Designing a minibinder against ALG13

The target is the UDP-N-acetylglucosamine transferase subunit ALG13 from Pichia sorbitophila.

Target sequence: MNRDPAQGNKGARILILTGATVTFKSLIKTVVNAKFIEGLRSCGVSTLCLQYGNEIDNRSQTNISKEWFDKCLVQSGLVDNGGFSKTAETNEIVRLESQTANGFALEAFPITPNISDEITKCDLVISHAGTGSIMDVLRLSKPLIVVHNENLMHNHQLEIATAFDSLGVCKQYSVYDLCQDSFQDYLSGVLHGTIVFKTLDKPKRDLFKNIIFQEVSRV

Starting binder sequence: MLREVAKIIVQALKDGYSKNDTADILDSQLYPYGFSAEDRIEILLQFEYYYDEIKSQLMKRLKKKKKR

Modelled complex:
Amino acid sequence: MNRDPAQGNKGARILILTGATVTFKSLIKTVVNAKFIEGLRSCGVSTLCLQYGNEIDNRSQTNISKEWFDKCLVQSGLVDNGGFSKTAETNEIVRLESQTANGFALEAFPITPNISDEITKCDLVISHAGTGSIMDVLRLSKPLIVVHNENLMHNHQLEIATAFDSLGVCKQYSVYDLCQDSFQDYLSGVLHGTIVFKTLDKPKRDLFKNIIFQEVSRV
Amino acid sequence: MLREVAKIIVQALKDGYSKNDTADILDSQLYPYGFSAEDRIEILLQFEYYYDEIKSQLMKRLKKKKKR
């Protein structure tokens, strides 16, 4: 069913992927924020969909990522002073809605078996620098902003994100840079089509393919 | 070197890792081998492009092995 209401409510939908197994605390705190959300609204965004993660405390069996999301939500003041109300919560999937002139929805979830459906539904993805997440988004041909965490010791993620950026298939940002006015300008350019990413090419050589299938045959 | 890369993929899929997680494992393990980011991207592209066929053939092999 198409989401296109009769009055042309065509606000953009942004998906933020913070990762499934380790809580990306700084990214969650940055985006669960009244100023950040107002920046999105000024660019024509009407929905922010946030994967906050599914990091489980083995002893208590509680979702550490959900606890952090909830703390960020409280600290943000979105509900108390920001005009948002929680309209749904089922199985740790949360929806908040603002009653401003243009409206805005914040949807948040821990993980989903259907991440491809979420990517397909959105107009732009902001993703942590996990290689699998980057590849999923690029394969589905969605505009991609990759956010590295400068506090991580995973140099390979920074390098590969930089290489994808150099190919022109996505843009890399730090968490700090998401807070800058230049980010809002860049985001507006991507959403309105004045900034366009190259598509990710097919593999250029098949040599490794044969080696993979040889290895499968040895199973 | 490339055979070792293929072993990483096959082992991760045998262990039940998703396509997404296998890609993360693959990149993290290729980095210490000294592959450039460009070479790692090419390997990942080939893995992703052929994933359905790889998984299908691997699952056939694993079922055949259990029957015997």

All structures and binding effects described here come from computational prediction, and none has been measured.

1. Is the R3Y variant predicted to strengthen or weaken binding compared with the starting design, our initial reference? Neither; predicted binding stays about the same. In the binder's first helix, Arg3 forms a salt bridge with target Glu215 but also lies near the like-charged Arg218. Tyrosine gives up both and rests on target Ile211, so the gains and losses may cancel. The reference keeps Arg3.

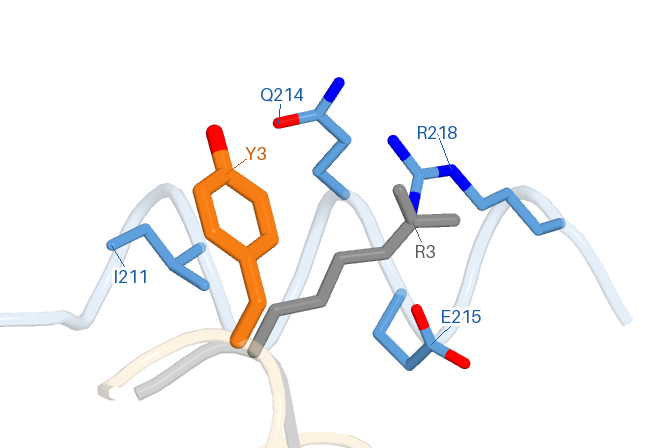
R3Y beside target Ile211, Glu215 and Arg218, with the old side chain gray, the new one orange and target residues blue. These views use one predicted model apiece and draw its polar contacts as dashes; the text counts only contacts that most of the models share.

2. Does Y31N make the modelled binder–target association less stable? No, stability is about the same. Tyr31, in the binder's second helix, lies against target His156 and Glu159, whereas the smaller asparagine only grazes Glu159. New contacts from binder Lys19 to target Asp136 and from binder Asp27 to target Ile160 may compensate. The mutation is not kept.

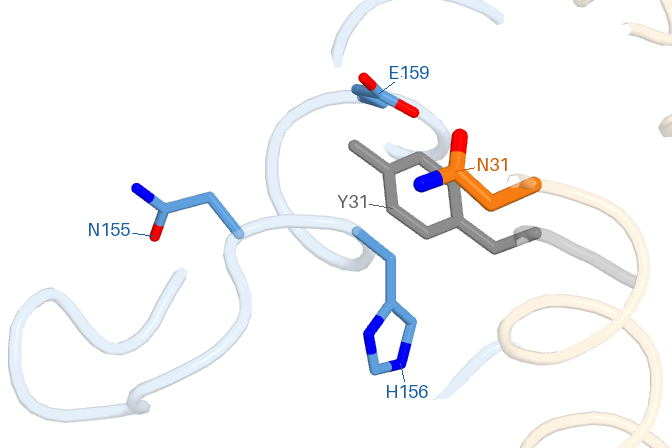
Y31N near target His156 and Glu159.

3. Does the I41K variant represent a predicted improvement in binding? No, a regression. Ile41, in the binder's third helix, sits on a hydrophobic patch of target Ile160, Ala163, Phe164 and Leu167. Lysine loses Ile160 and brings a charge to this nonpolar surface, which is probably costly. Binder Glu42 also loses its hydrogen bond to the backbone of target Lys204. Ile41 stays.

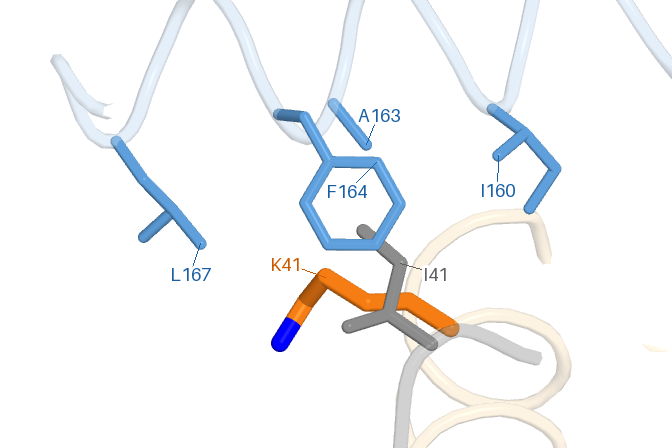
I41K at target Ile160, Ala163, Phe164 and Leu167.

4. What consequence does I9Y+A23T have for predicted binding? Binding becomes stronger. In the second helix, binder Ala23 hardly reaches target Thr131 and Gly132, while the larger threonine settles against both. In the first, Ile9 contacts target Phe208 and Ile212, but tyrosine finds no lasting partner; binder Phe47 now meets Ile212. Filling the space beside Gly132 may help, although the mutations' effects cannot be separated. This design becomes the reference.

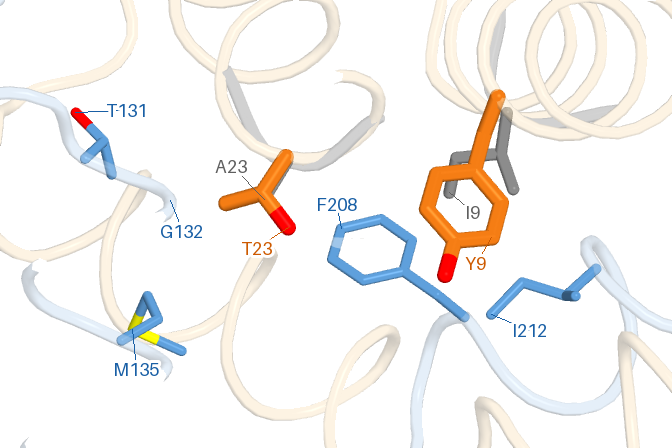
I9Y+A23T with target Thr131, Gly132, Phe208 and Ile212.

5. Is T23I+I41P predicted to strengthen or weaken binding? It is predicted to weaken it greatly. Binder Ile23 still touches target Thr131 and Gly132, and Pro41 still covers the patch from target Ile160 to Leu167, so these contacts explain little. Proline may strain the third helix, or losing the Thr23 hydroxyl may matter. Binder Tyr31 also loses a hydrogen bond to target Glu159. Neither mutation is retained.

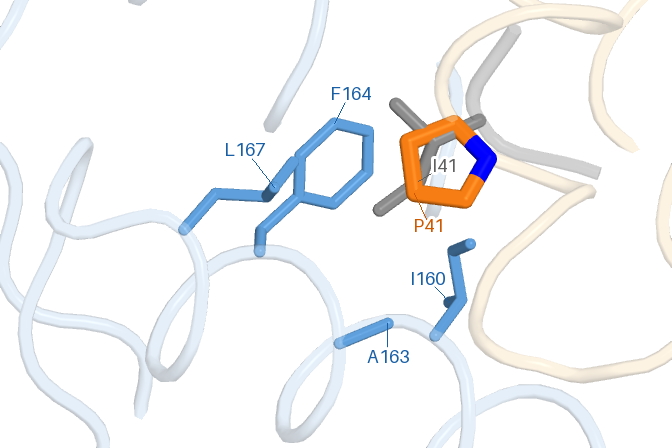
I41P at target Ile160, Ala163, Phe164 and Leu167.

6. Does D27F make the predicted association less stable? Yes, much less stable. Asp27, in the binder's second helix, lies against target Thr131 and hydrogen-bonds to it. Phenylalanine reaches instead to target Glu159 and Ile160. Binder Asp24 loses its bond to the target's Gly132 backbone, and binder Tyr31 loses its contact with His156 and its bond to Glu159, suggesting that the ring unsettles its neighbours. Asp27 stays.

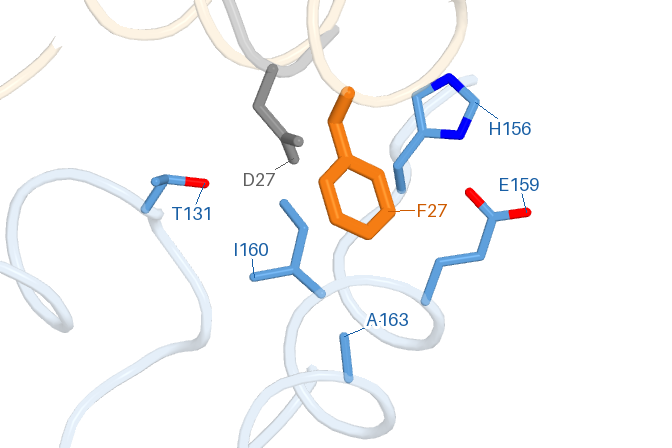
D27F among target Thr131, Glu159 and Ile160.

7. Does L45F+Y49L represent an improvement in modelled binding? No, a regression. Binder Leu45, in the third helix, meets target loop residues Leu200 and Pro203, and phenylalanine extends this to Met135 and Arg139. A turn further along, replacing Tyr49 with leucine keeps target Pro203 but loses Lys202. Binder Glu42 also loses a bond to the target's Arg205 backbone. Crowding at 45 or the missing ring at 49 could be responsible. The reference stands.

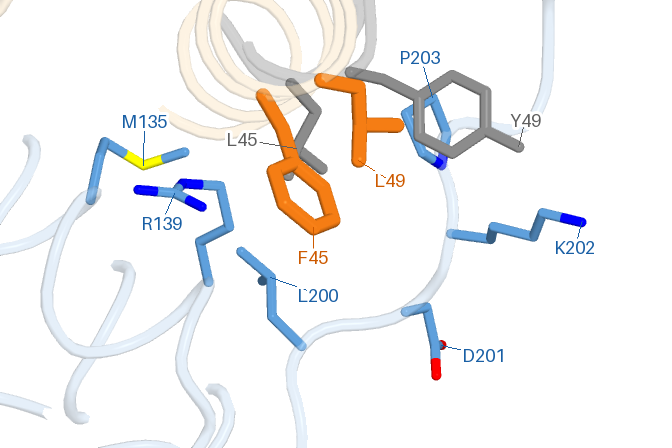
L45F+Y49L near target Met135, Arg139, Leu200, Lys202 and Pro203.

8. What consequence does Y50V+L62F have for predicted binding? Essentially none. Valine preserves the contact that binder Tyr50 makes with target Lys209. Near the end of the third helix, Leu62 touches the target's terminal Val219, while phenylalanine makes no persistent contact. Neither the ring at 50 nor this peripheral contact seems essential. The pair is not kept.

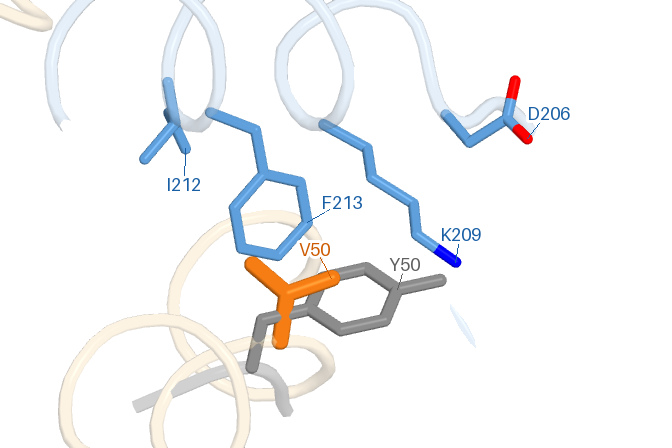
Y50V near target Asp206 and Lys209.

9. Is D24Y+D27M predicted to strengthen or weaken binding? It is predicted to weaken it sharply. Binder Asp24 hydrogen-bonds to the backbone of target Thr131 and Gly132, as suits a small carboxylate, whereas tyrosine has no stable partner. Methionine at 27 exchanges target Thr131 for Ile160, and binder Thr23 loses its contacts too. The second helix appears to lose its footing here, though the mutations' shares are unknown. Both aspartates stay.

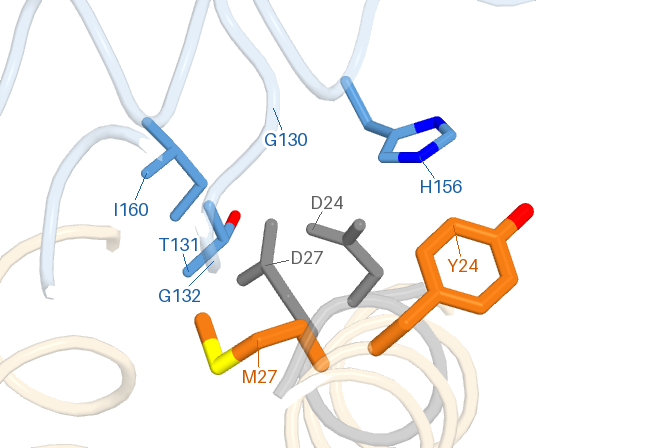
D24Y+D27M near target Thr131, Gly132 and Ile160.

10. Does D27P+E42D make the computed association less stable? No, stability is about the same. Proline at binder position 27 only brushes target Thr131. In the third helix, Glu42 lies against target Pro203 and Lys204 and bonds to the backbone of Lys204 and Arg205; the shorter aspartate merely touches Arg205. New first-helix contacts with target Leu207 and Phe208 may compensate, but the lost hydrogen bonds appear dispensable in this setting. The reference is unchanged.

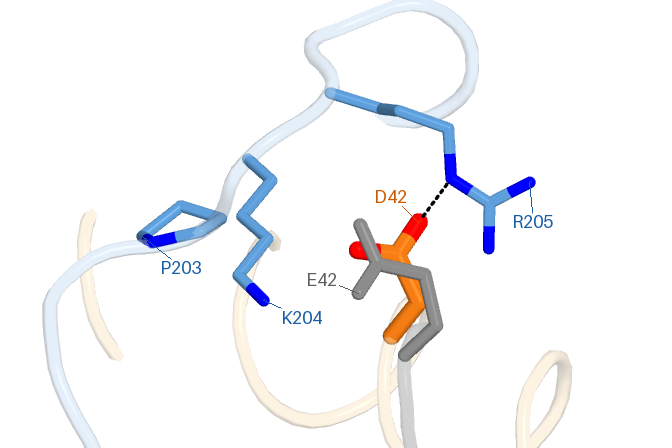
E42D beside target Pro203, Lys204 and Arg205.

11. Does R3S+E48K represent a predicted improvement in binding? No, a regression. Serine at binder position 3 replaces the salt bridge to target Glu215 with a hydrogen bond. Glu48, in the third helix, lies against target Met135 and Arg139; lysine keeps Met135 and pairs with Asp136 but leaves Arg139. Since R3Y is tolerated, the charge reversal near Arg139 is the likelier cause, though it is not tested alone. Neither mutation is kept.

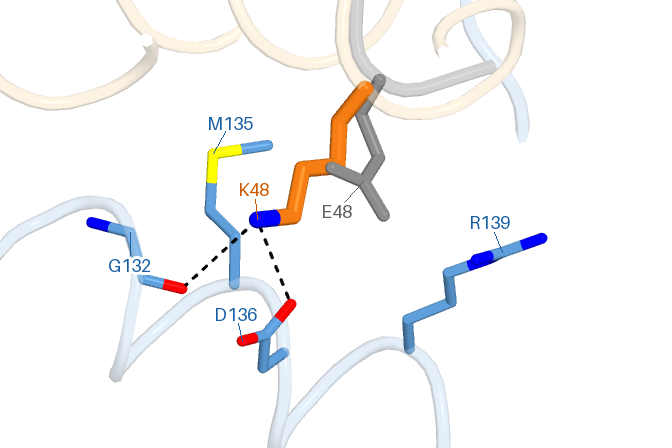
E48K among target Met135, Asp136 and Arg139.

12. What consequence does D27L+L45Y have for modelled binding? Binding becomes much weaker. Leucine at binder position 27 touches target Thr131 and Ile160 without aspartate's hydrogen bond, while binder Asn20 and Thr23 both lose target Gly132. Tyr45 spreads along the target loop from Leu200 to Pro203 and bonds to its backbone. Those additions apparently fail to offset a disturbed second helix, or carry a cost themselves. The reference stands.

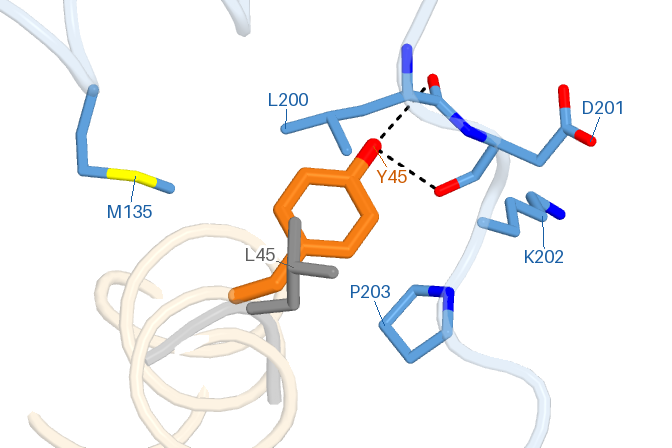
L45Y along target Leu200, Asp201, Lys202 and Pro203.

13. Is L45S+Y50I predicted to strengthen or weaken binding? Neither; predicted binding stays about the same. Serine at binder position 45 keeps target Pro203 but loses Leu200. Isoleucine at 50 still meets target Lys209, which gains a salt bridge with binder Glu53. Both positions seem able to accept smaller side chains, perhaps helped by that new charge pair. The mutations are not carried forward.

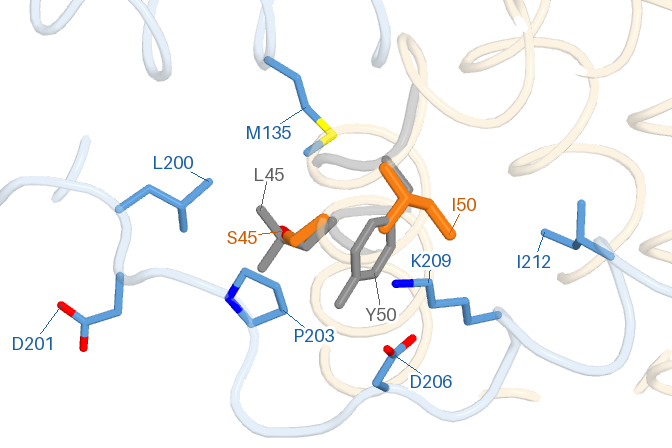
L45S+Y50I near target Leu200, Pro203 and Lys209.

14. Does L45Y alone make the predicted association less stable? Yes, it becomes less stable. Tyrosine adds target Met135 and Lys202 to leucine's contacts, but binder Glu42 loses its contacts with Pro203 and Lys204 and its bond to Arg205. Together with the phenylalanine and serine designs, this suggests that an aromatic ring crowds the target loop. The decline is milder than with D27L+L45Y, implicating D27L there as well. Leu45 stays.

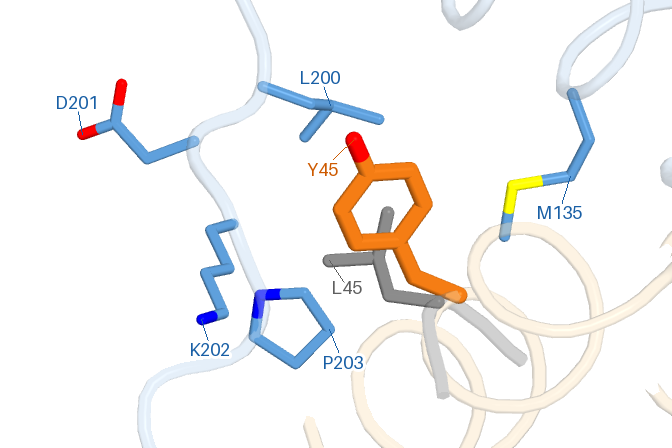
L45Y beside target Met135, Leu200, Lys202 and Pro203.

15. Does D27T represent an improvement in predicted binding? No, a regression. Threonine preserves the hydrogen bond to target Thr131 and adds contact with His156. However, binder Arg40 loses its bond to the His156 backbone, and binder Tyr31 its bond to target Glu159. Because proline is tolerated without bonding to Thr131, the fit among neighbours may matter more than that bond. Asp27 stays.

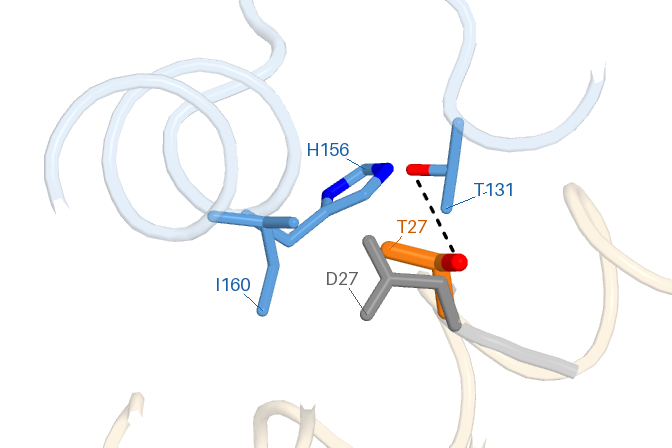
D27T near target Thr131 and His156.

16. What consequence does N20S have for predicted binding? Binding becomes stronger. Asn20, in the binder's second helix, hydrogen-bonds to target Asp136 and the Gly132 backbone. Serine keeps only the close contact with Gly132. The lost bonds do not explain the gain, though a smaller side chain may sit more easily against the target's backbone. This design becomes the reference.

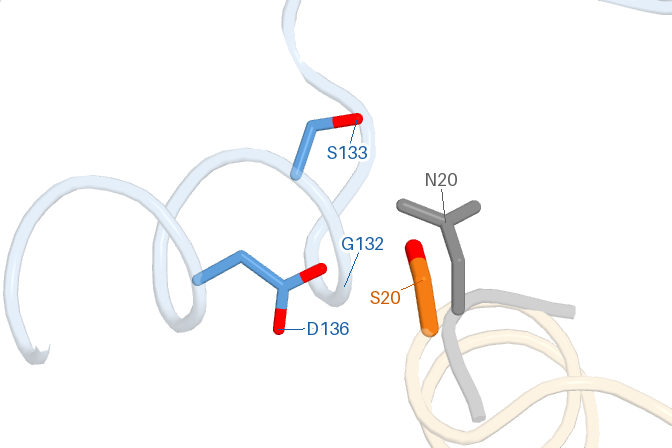
N20S beside target Gly132 and Asp136.

17. Is D27N+E48D predicted to strengthen or weaken binding? It is predicted to weaken it greatly. Asparagine at binder position 27 still bonds to target Thr131, but loses the negative charge and packs against Ile160 instead. Aspartate at 48 retains glutamate's salt bridge to target Arg139 while lying near the like-charged Asp136. That repulsion, a poorer fit at 27, or both could explain the loss. Neither mutation is kept.

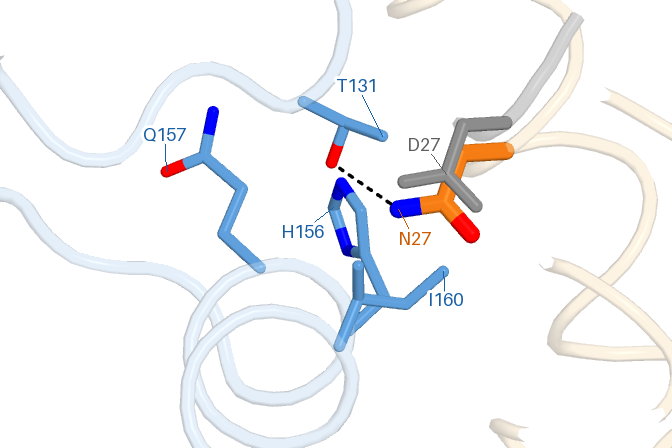
D27N near target Thr131 and Ile160.

The best design overall is design 16, which carries I9Y+N20S+A23T. It is predicted to bind far better than the starting design, and its interface is modelled with confidence.

Final binder sequence: MLREVAKIYVQALKDGYSKSDTTDILDSQLYPYGFSAEDRIEILLQFEYYYDEIKSQLMKRLKKKKKR

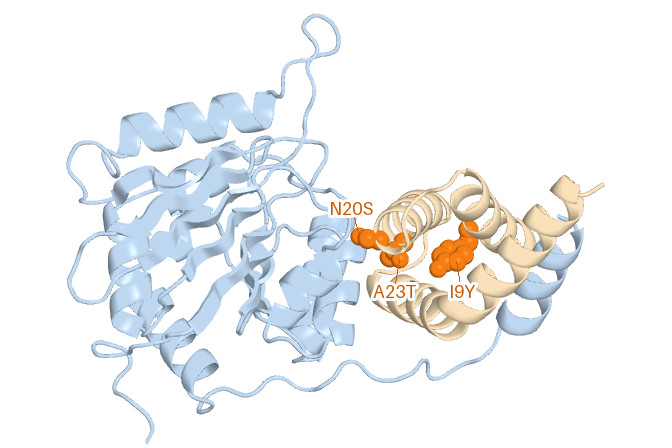
The final complex, with the target pale blue, the binder pale orange and the side chains changed by I9Y+N20S+A23T as orange spheres.

The predictions favor compact, polar side chains where the binder's second helix meets target Thr131 and Gly132: serine at 20, threonine at 23 and aspartate at 24 and 27. Support is direct for Ser20, whereas Thr23 enters together with Tyr9, and Asp24 is changed only alongside Asp27. Position 27 appears especially sensitive, since every design that alters it fares worse except the one with proline.

On the binder's third helix, the predictions favor hydrophobic isoleucine at 41 against target Ile160, Ala163 and Phe164, a modest side chain such as leucine at 45 beside Pro203 and, less certainly, glutamate at 48 facing Arg139. Binder Leu2, Val5, Ile43, Phe47 and Ile54 cover the target's nonpolar Phe208, Ile211, Ile212 and Phe213, although their importance is untested. Positions 3, 31, 42, 50 and 62 tolerate the changes seen in the neutral designs. The predictions argue against bulky hydrophobic residues at 27, lysine and probably proline at 41, and aromatic rings at 45, even when these add contacts.